Mutating a minibinder against a Parasutterella RelE/ParE family toxin

The target is a RelE/ParE family toxin from a type II toxin-antitoxin system of Parasutterella. Its sequence is: MDKVKTSLIEAEKGSQLFEIEFANQKALDELVMLPTAIRAKCFYLLERMKVDGPNLGEPFTKKIAGTGSLFEIRAKALEGIGRCIYCVCVQKRIVILHSFVKKTQKTPAKNLEIALKRYKEFINDNY

The site is a mostly helical surface, where the target's L28, V32, M33, A40, F43 and Y44 lie among the charged D29, R39 and E47.

The starting binder has 78 residues and meets this surface with helices 1 and 3: QSAREIYRELFLNLFKQVYSFVKSGKRGSPAFRRLLRSLKRNHPDIYDFAIAFLKAAADDDDDDDDDDDDDDKKKKKQ

The predicted pose of the binder on its target:
């Protein structure tokens, strides 16, 4: 809550609380090292997702086509556009896989490959 | 403990403190002002983050929602 329209603190939404996890240490470090305003927007959106659920909807989050399981946070800020790829796992867990700054219009296939690799490793290690 | 690891722990701890004040509606409190002043003095990069986070939380920058990318929006026309 925190929200939004200024004075409304919505603690009563706790029935939908999600937890944020990171696939590995690199995924955490990538998020923490994002440029300041992008990082702030990412952390704000993550806190919203913990209360409102992992699918905030466009323009904040978007399902990544062709992956079946991956979504991305889209953090527009003064320094540019950040992307944070995540998946939603059982038991209300949001798992951050890979964060980066979109340098130009294209999102290199490399970033998706990194996220998919970490997703696969995370599912494997979780079981 | 490496310097990166120390910074990460410090940042996450300070973020939790900042968020606690935002979540509880205590952004105007003397305690929060003291936290911000300490951040500005001792960890200016985390202070800059805190200011940006407060702006995101207060403005609810929903007006950003419209200028996303993209190509995708155009493809739905049919």
């Amino acid at each position: 809550m925190d929200k939004v329209k200024t004075s409304l603190i919505e603690a009563e939404k706790g029935s939908q609380l999600f937890e944020i996890e990171f696939a590995n240490q690199k995924a955490l470090d990538e998020l923490v090292m994002l440029p300041t305003a992008i990082r702030a927007k990412c952390f704000y959106l993550l806190e919203r997702m913990k209360v409102d659920g992992p699918n905030l909807g466009e323009p904040f989050t978007k399902k990544i086509a062709g992956t079946g399981s991956l979504f991305e946070i889209r953090a527009k800020a003064l320094e540019g556009i950040g992307r944070c790829i995540y998946c939603v796992c059982v038991q209300k867990r949001i798992v951050i896989l890979h964060s980066f700054v979109k340098k130009t219009q294209k999102t290199p296939a490399k970033n998706l490959e990194i996220a998919l690799k970490r997703y696969k490793e995370f599912i494997n290690d979780n079981y | 403990q490496s310097a990166r690891e120390i910074y990460r722990e410090l940042f996450l701890n300070l973020f939790k403190q900042v968020y606690s004040f935002v979540k509880s509606g205590k952004r105007g409190s003397p305690a929060f002002r003291r936290l911000l002043r300490s951040l500005k003095r001792n960890h200016p990069d985390i202070y800059d983050f805190a200011i940006a986070f407060l702006k995101a939380a207060a403005d609810d920058d929903d007006d950003d929602d419209d200028d996303d990318d993209d190509d995708d929006k155009k493809k739905k026309k049919q």

All structures and outcomes here are computed predictions that no experiment has checked. Each variant is made from, and compared with, the best design so far, called the incumbent. Mutations are always in the binder, and target residues are identified as such.

1. L12S, A56F, D66E and D67N together are predicted to be severely damaging. In the incumbent, L12 on helix 1 rests against target L28 and F43, A56 on helix 3 meets target Y44, and the two loop aspartates make little or no contact. The variant has no reliable placement on the target. Serine may leave a hydrophobic patch uncovered, or phenylalanine may crowd helix 3, but the effects cannot be separated.

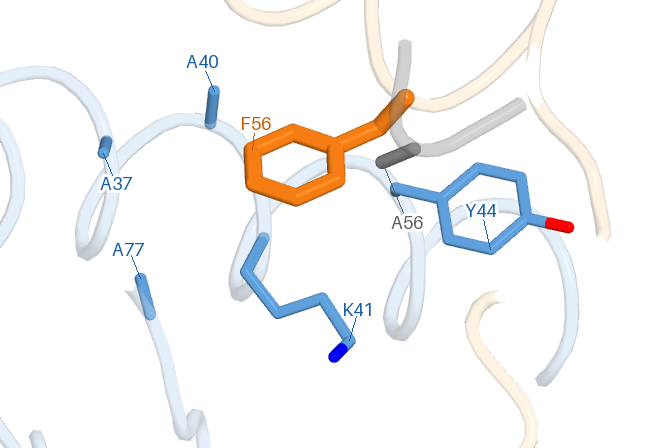
A56F beside target A40, K41 and Y44, with the old side chain gray, the new one orange and target residues blue. Here and below, any dashes link polar atoms that lie close in one sampled model; only those that persist from model to model count as bonds in the text.

2. The combination of F49M, D60S, D68N and D72N is predicted to be highly damaging. Beforehand, F49 lies against target R39, A40 and F43, and D60 hydrogen bonds to target Y44. In the loop, D68 is near target E58 and D72 has no regular partner. No dependable binding mode emerges, plausibly because helix 3 gives up a flat ring and a hydrogen-bonding carboxylate at once.

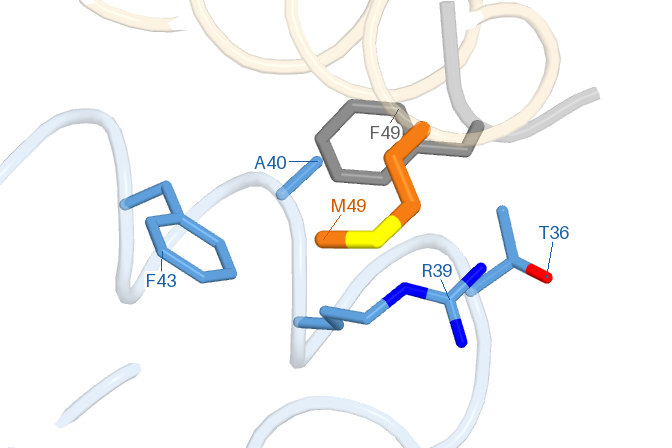
F49M with target T36, R39, A40 and F43.

3. A56G, D60L, D65T and D70E are predicted to be damaging as a set. The binder moves, and L60 trades the hydrogen bond to target Y44 for packing against target Y44, L45 and F60. G56 loses alanine's contact with target Y44, E70 loses the salt bridge to target R74, and position 65 stays out of contact. The new packing apparently fails to cover the losses, and glycine may also loosen the helix.

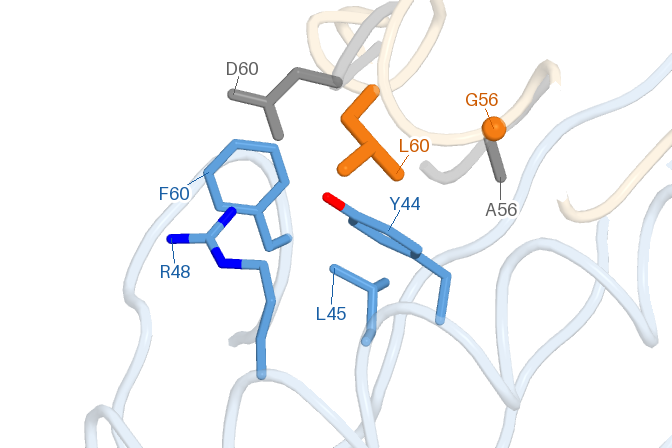
D60L and A56G near target Y44, L45 and F60, with the old binder overlaid on the new pose.

4. R8L alone is predicted to be very damaging. This helix 1 arginine forms a salt bridge with target D29 and lies along target Q25 and L28. Leucine reaches only target V32, in an altered pose. The position seems to need arginine's length and positive charge, which a hydrophobic contact does not replace.

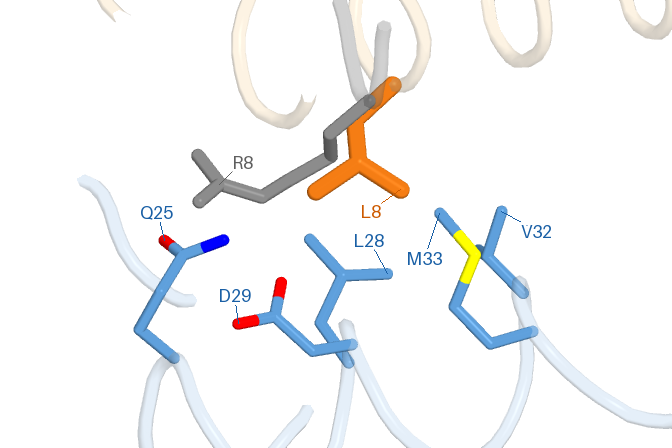
R8L with target Q25, L28, D29 and V32.

5. For R4Y, Y7K, F49W and A52L, the predicted effect is severely damaging. The incumbent's R4 touches target D29, Y7 covers target V32 and M33 while hydrogen bonding to target R39, and F49 sits against target R39, A40 and F43. A52 only grazes target T36, A37 and A40. The variant cannot be placed with confidence. Losing the tyrosine ring and adding bulk on helix 3 are both possible causes.

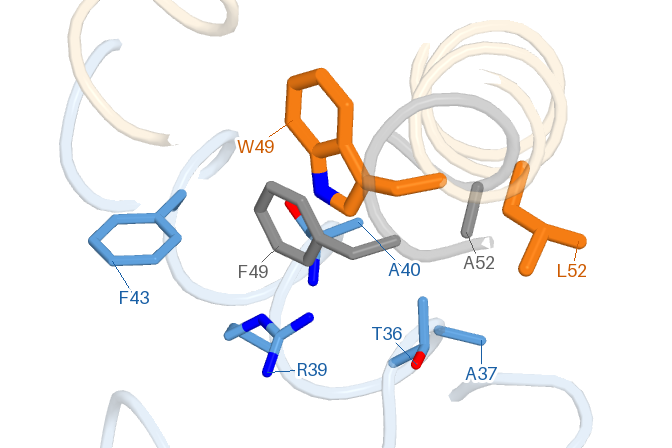
F49W and A52L facing target T36, A37, R39, A40 and F43.

6. Y7H is predicted to be strongly damaging. Histidine keeps neither tyrosine's packing on target V32 and M33 nor its hydrogen bond to target R39. As the binder moves, L12 leaves target L28, although D61 picks up target F60. The smaller, more polar ring probably cannot span both the hydrophobic patch and the arginine.

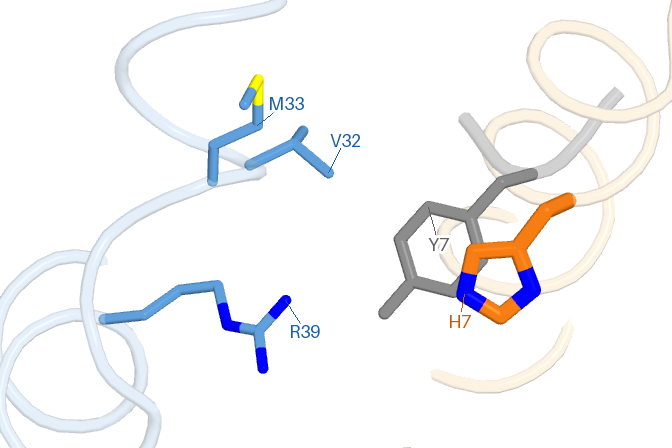
Y7H with target V32, M33 and R39.

7. D68A is predicted to be tolerated, with essentially no change, so the incumbent stays. The loop aspartate sits near the like charge of target E58, whereas alanine has no lasting contact. Removing a repulsion might be expected to help, but this one presumably costs little in a loop that can move away.

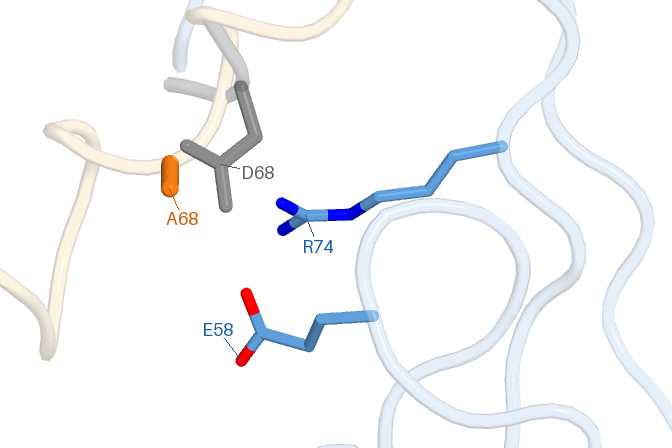
D68A near target E58 and R74, with the old binder overlaid on the new pose.

8. A56I is predicted to be advantageous, and this variant becomes the incumbent. Alanine touches only target Y44, while isoleucine also reaches target A40 and K41. The pose adjusts, and D69 in the loop gains a salt bridge to target R83. The branched hydrocarbon likely fills space between neighbouring turns of the target helix that a methyl group leaves open.

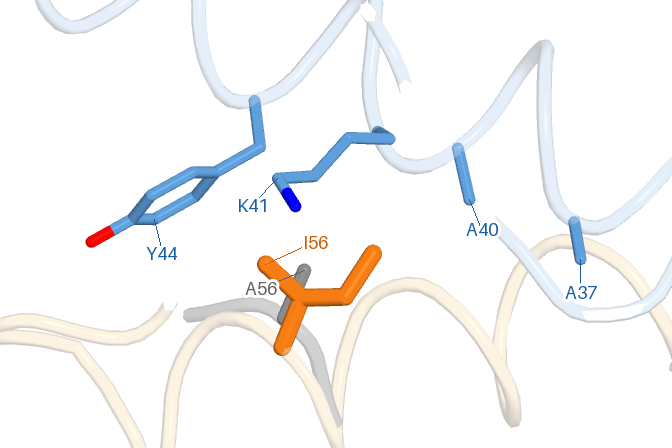
A56I against target A40, K41 and Y44.

9. Making R8H, K23Q, F53N and D68H at once is predicted to be highly damaging. The variant, which finds no convincing pose, gives up both the arginine that pairs with target D29 and the helix 3 ring that covers target A40, F43 and Y44. K23 has no steady partner and D68 only brushes target R74, so positions 8 and 53 are the likelier culprits.

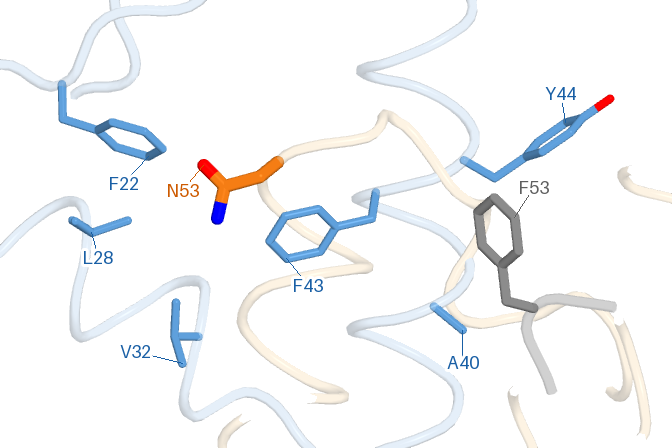
F53N near target A40, F43 and Y44, with the variant overlaid on the earlier design's pose.

10. The prediction for F15Y is advantageous, and it is carried forward with A56I. In the incumbent, this helix 1 phenylalanine lies against target F43 and E47. Tyrosine preserves that packing and adds a hydrogen bond to target E47. A ring tipped with a hydroxyl seems well matched to a spot where hydrophobic surface meets a carboxylate.

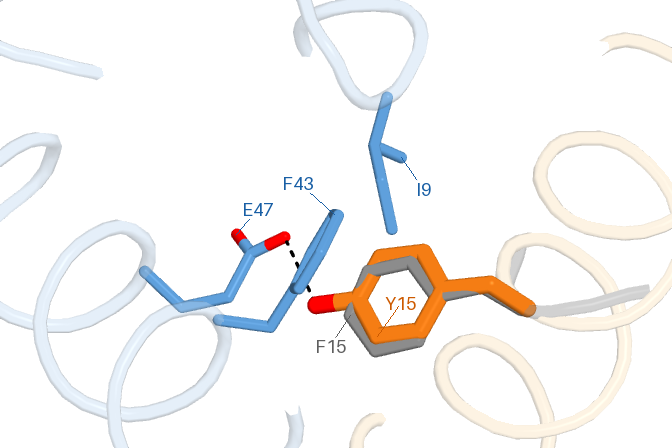
F15Y with target I9, F43 and E47.

11. K23E is predicted to be tolerated but neutral, and is not kept. In the current incumbent, K23 on helix 1 forms a salt bridge with target E12, and glutamate makes no persistent contact in its place. Since even reversing the charge makes little difference, that pairing is probably peripheral.

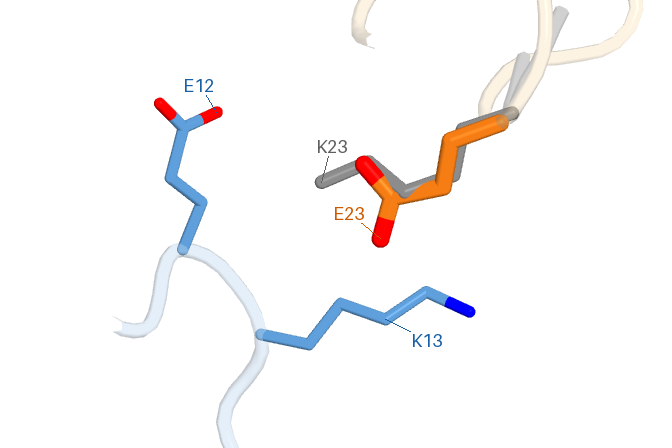
K23E near target E12 and K13.

12. Y19L, A57V, A58Q and D67S are jointly predicted to be advantageous, and all four pass into the incumbent. L19 still rests on target E47 and V57 on target Y44, position 58 stays out of contact, and S67 gives up packing and a salt bridge with target R74. In the adjusted pose, K23 pairs with target E47 but also nears the like charge of target K50. Y15 stops packing on target E47 while keeping its hydrogen bond. Leucine and valine may seat the helices better, but the contacts do not single out a cause.

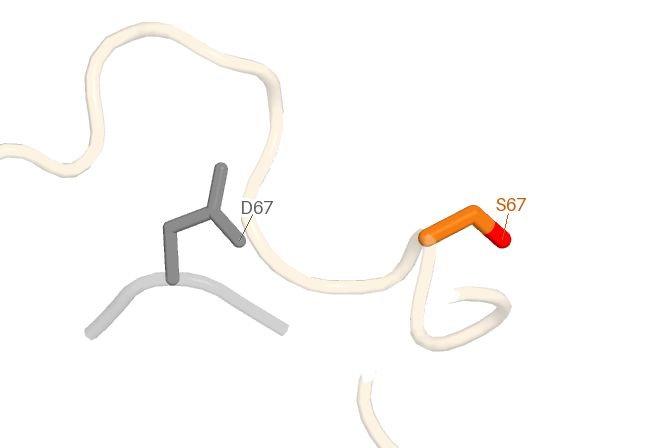
D67S, with the old binder overlaid on the new pose and no target residue near enough to draw.

13. R4M, L10A, N13S and K76R are predicted to be tolerated, with no net gain, so the incumbent is unchanged. Methionine keeps arginine's contact with target D29 and extends to target V32 and M33. The binder shifts, and R8 also comes to pack against target D29. The other three positions have no steady contact before or after. Extra packing does not always yield a better prediction.

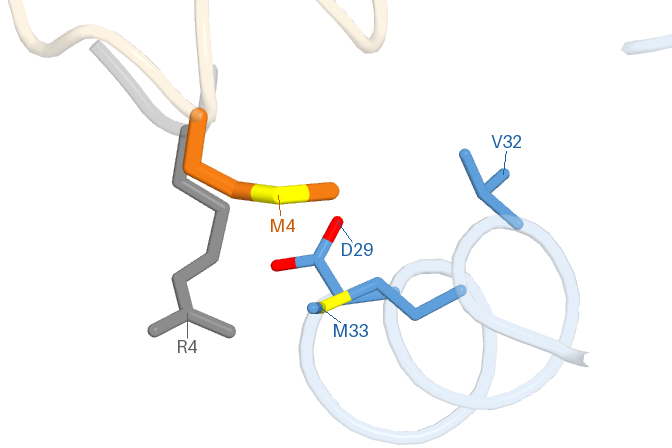
R4M with target D29, V32 and M33.

14. A variant carrying Y7W, R8M, Y15M and F49Y is predicted to be severely damaging. It removes the groups through which Y7, R8 and Y15 bond to target R39, D29 and E47, respectively, and adds a hydroxyl where F49 meets target R39, A40 and F43. No trustworthy pose results, which suggests that keeping side chains large does not preserve this interface.

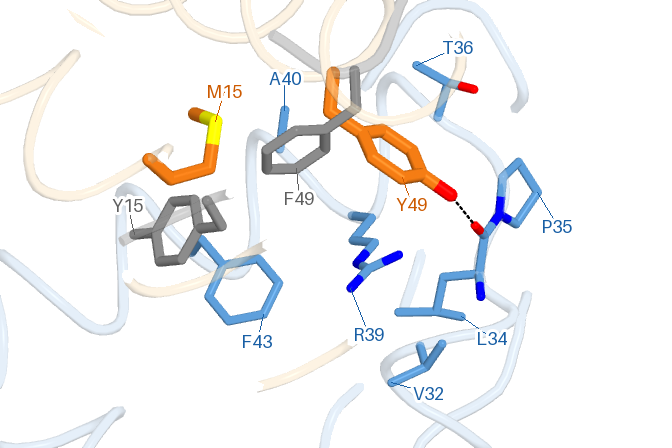
F49Y and Y15M near target T36, R39, A40 and F43.

15. Combining Y15N, K16Y, F49Y and F53A is predicted to be very damaging. Y15, F49 and F53 all lean on target F43 in the incumbent, while K16 has no regular partner. The variant has no reliable pose, perhaps because removing the rings at 15 and 53 dismantles this aromatic cluster. F49Y is again mixed with other mutations, so its own effect is unknown.

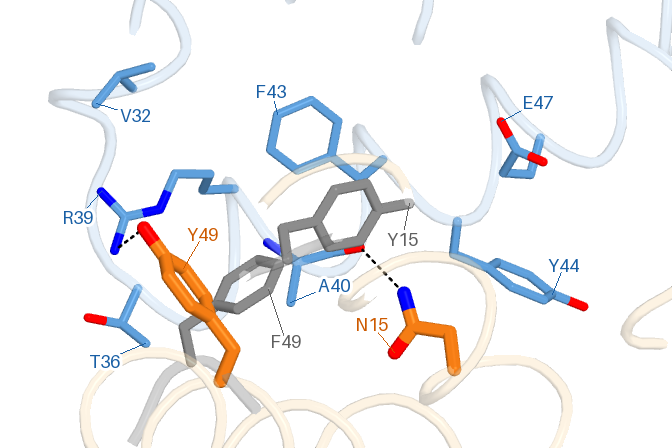
F49Y and Y15N near target R39, A40, F43 and E47.

16. F11M is predicted to be damaging. The helix 1 phenylalanine nestles among target V32, R39 and F43. Methionine retains target V32 and F43 but loses target R39, and the binder shifts so that L19 touches target I9. A flexible chain seems to be only a partial substitute for the broad ring.

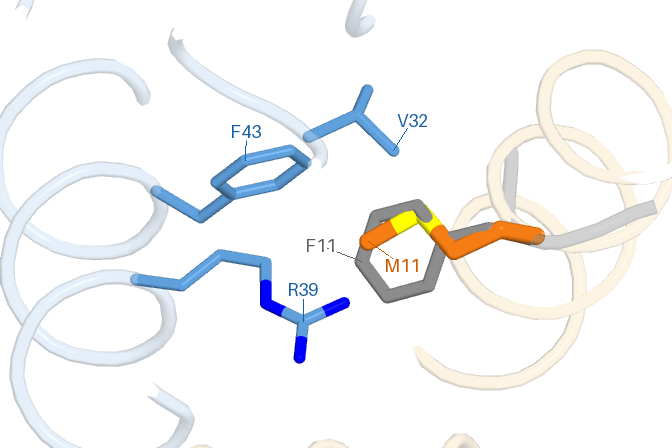
F11M with target V32, R39 and F43.

17. With F11Y, the effect is predicted to be strongly damaging. Of phenylalanine's partners, tyrosine holds only target V32. The pose changes, pulling R4 off target D29 and Y7 off target V32 and M33. The hydroxyl probably lacks room or a partner here, unlike at position 15, where target E47 accepts its hydrogen bond.

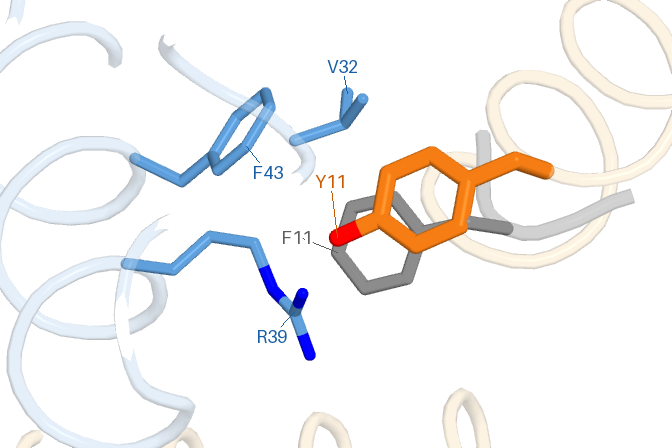
F11Y with target V32, R39 and F43.

The best design is variant 12, which carries F15Y, Y19L, A56I, A57V, A58Q and D67S. It is predicted to be far better than the start, and its interface is modelled with confidence. Its sequence is: QSAREIYRELFLNLYKQVLSFVKSGKRGSPAFRRLLRSLKRNHPDIYDFAIAFLKIVQDDDDDDDDSDDDDDKKKKKQ

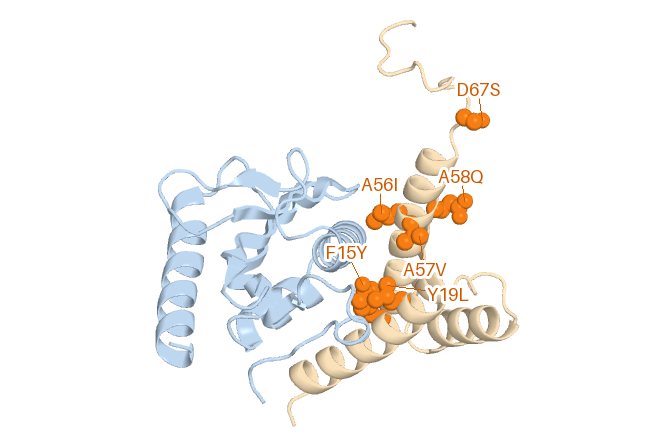
The final complex, with the target pale blue, the binder pale orange and side chains that differ from the start as orange spheres.

Against this target, the predictions favor an aromatic and aliphatic core around target F43, built from binder F11, L12, Y15, F49 and F53. On helix 1, single mutations support tyrosine at 7 to span target V32, M33 and R39, arginine at 8 to pair with target D29, phenylalanine at 11, and tyrosine at 15 to bond with target E47. On helix 3, they support isoleucine at 56 against target A40, K41 and Y44. The case for L12, L19, F49, F53, V57 and D60 is less direct, resting on contacts and combined mutations.

The predictions disfavor replacing the ring at 7 with histidine, the charge at 8 with leucine, or the ring at 11 with a flexible or hydroxylated side chain, and they disfavor stripping several core contacts at once. Changing the charge at 23 or 68 makes little difference. The favored pattern is close hydrophobic packing, with polar groups placed where target D29, R39, Y44 and E47 can pair with them.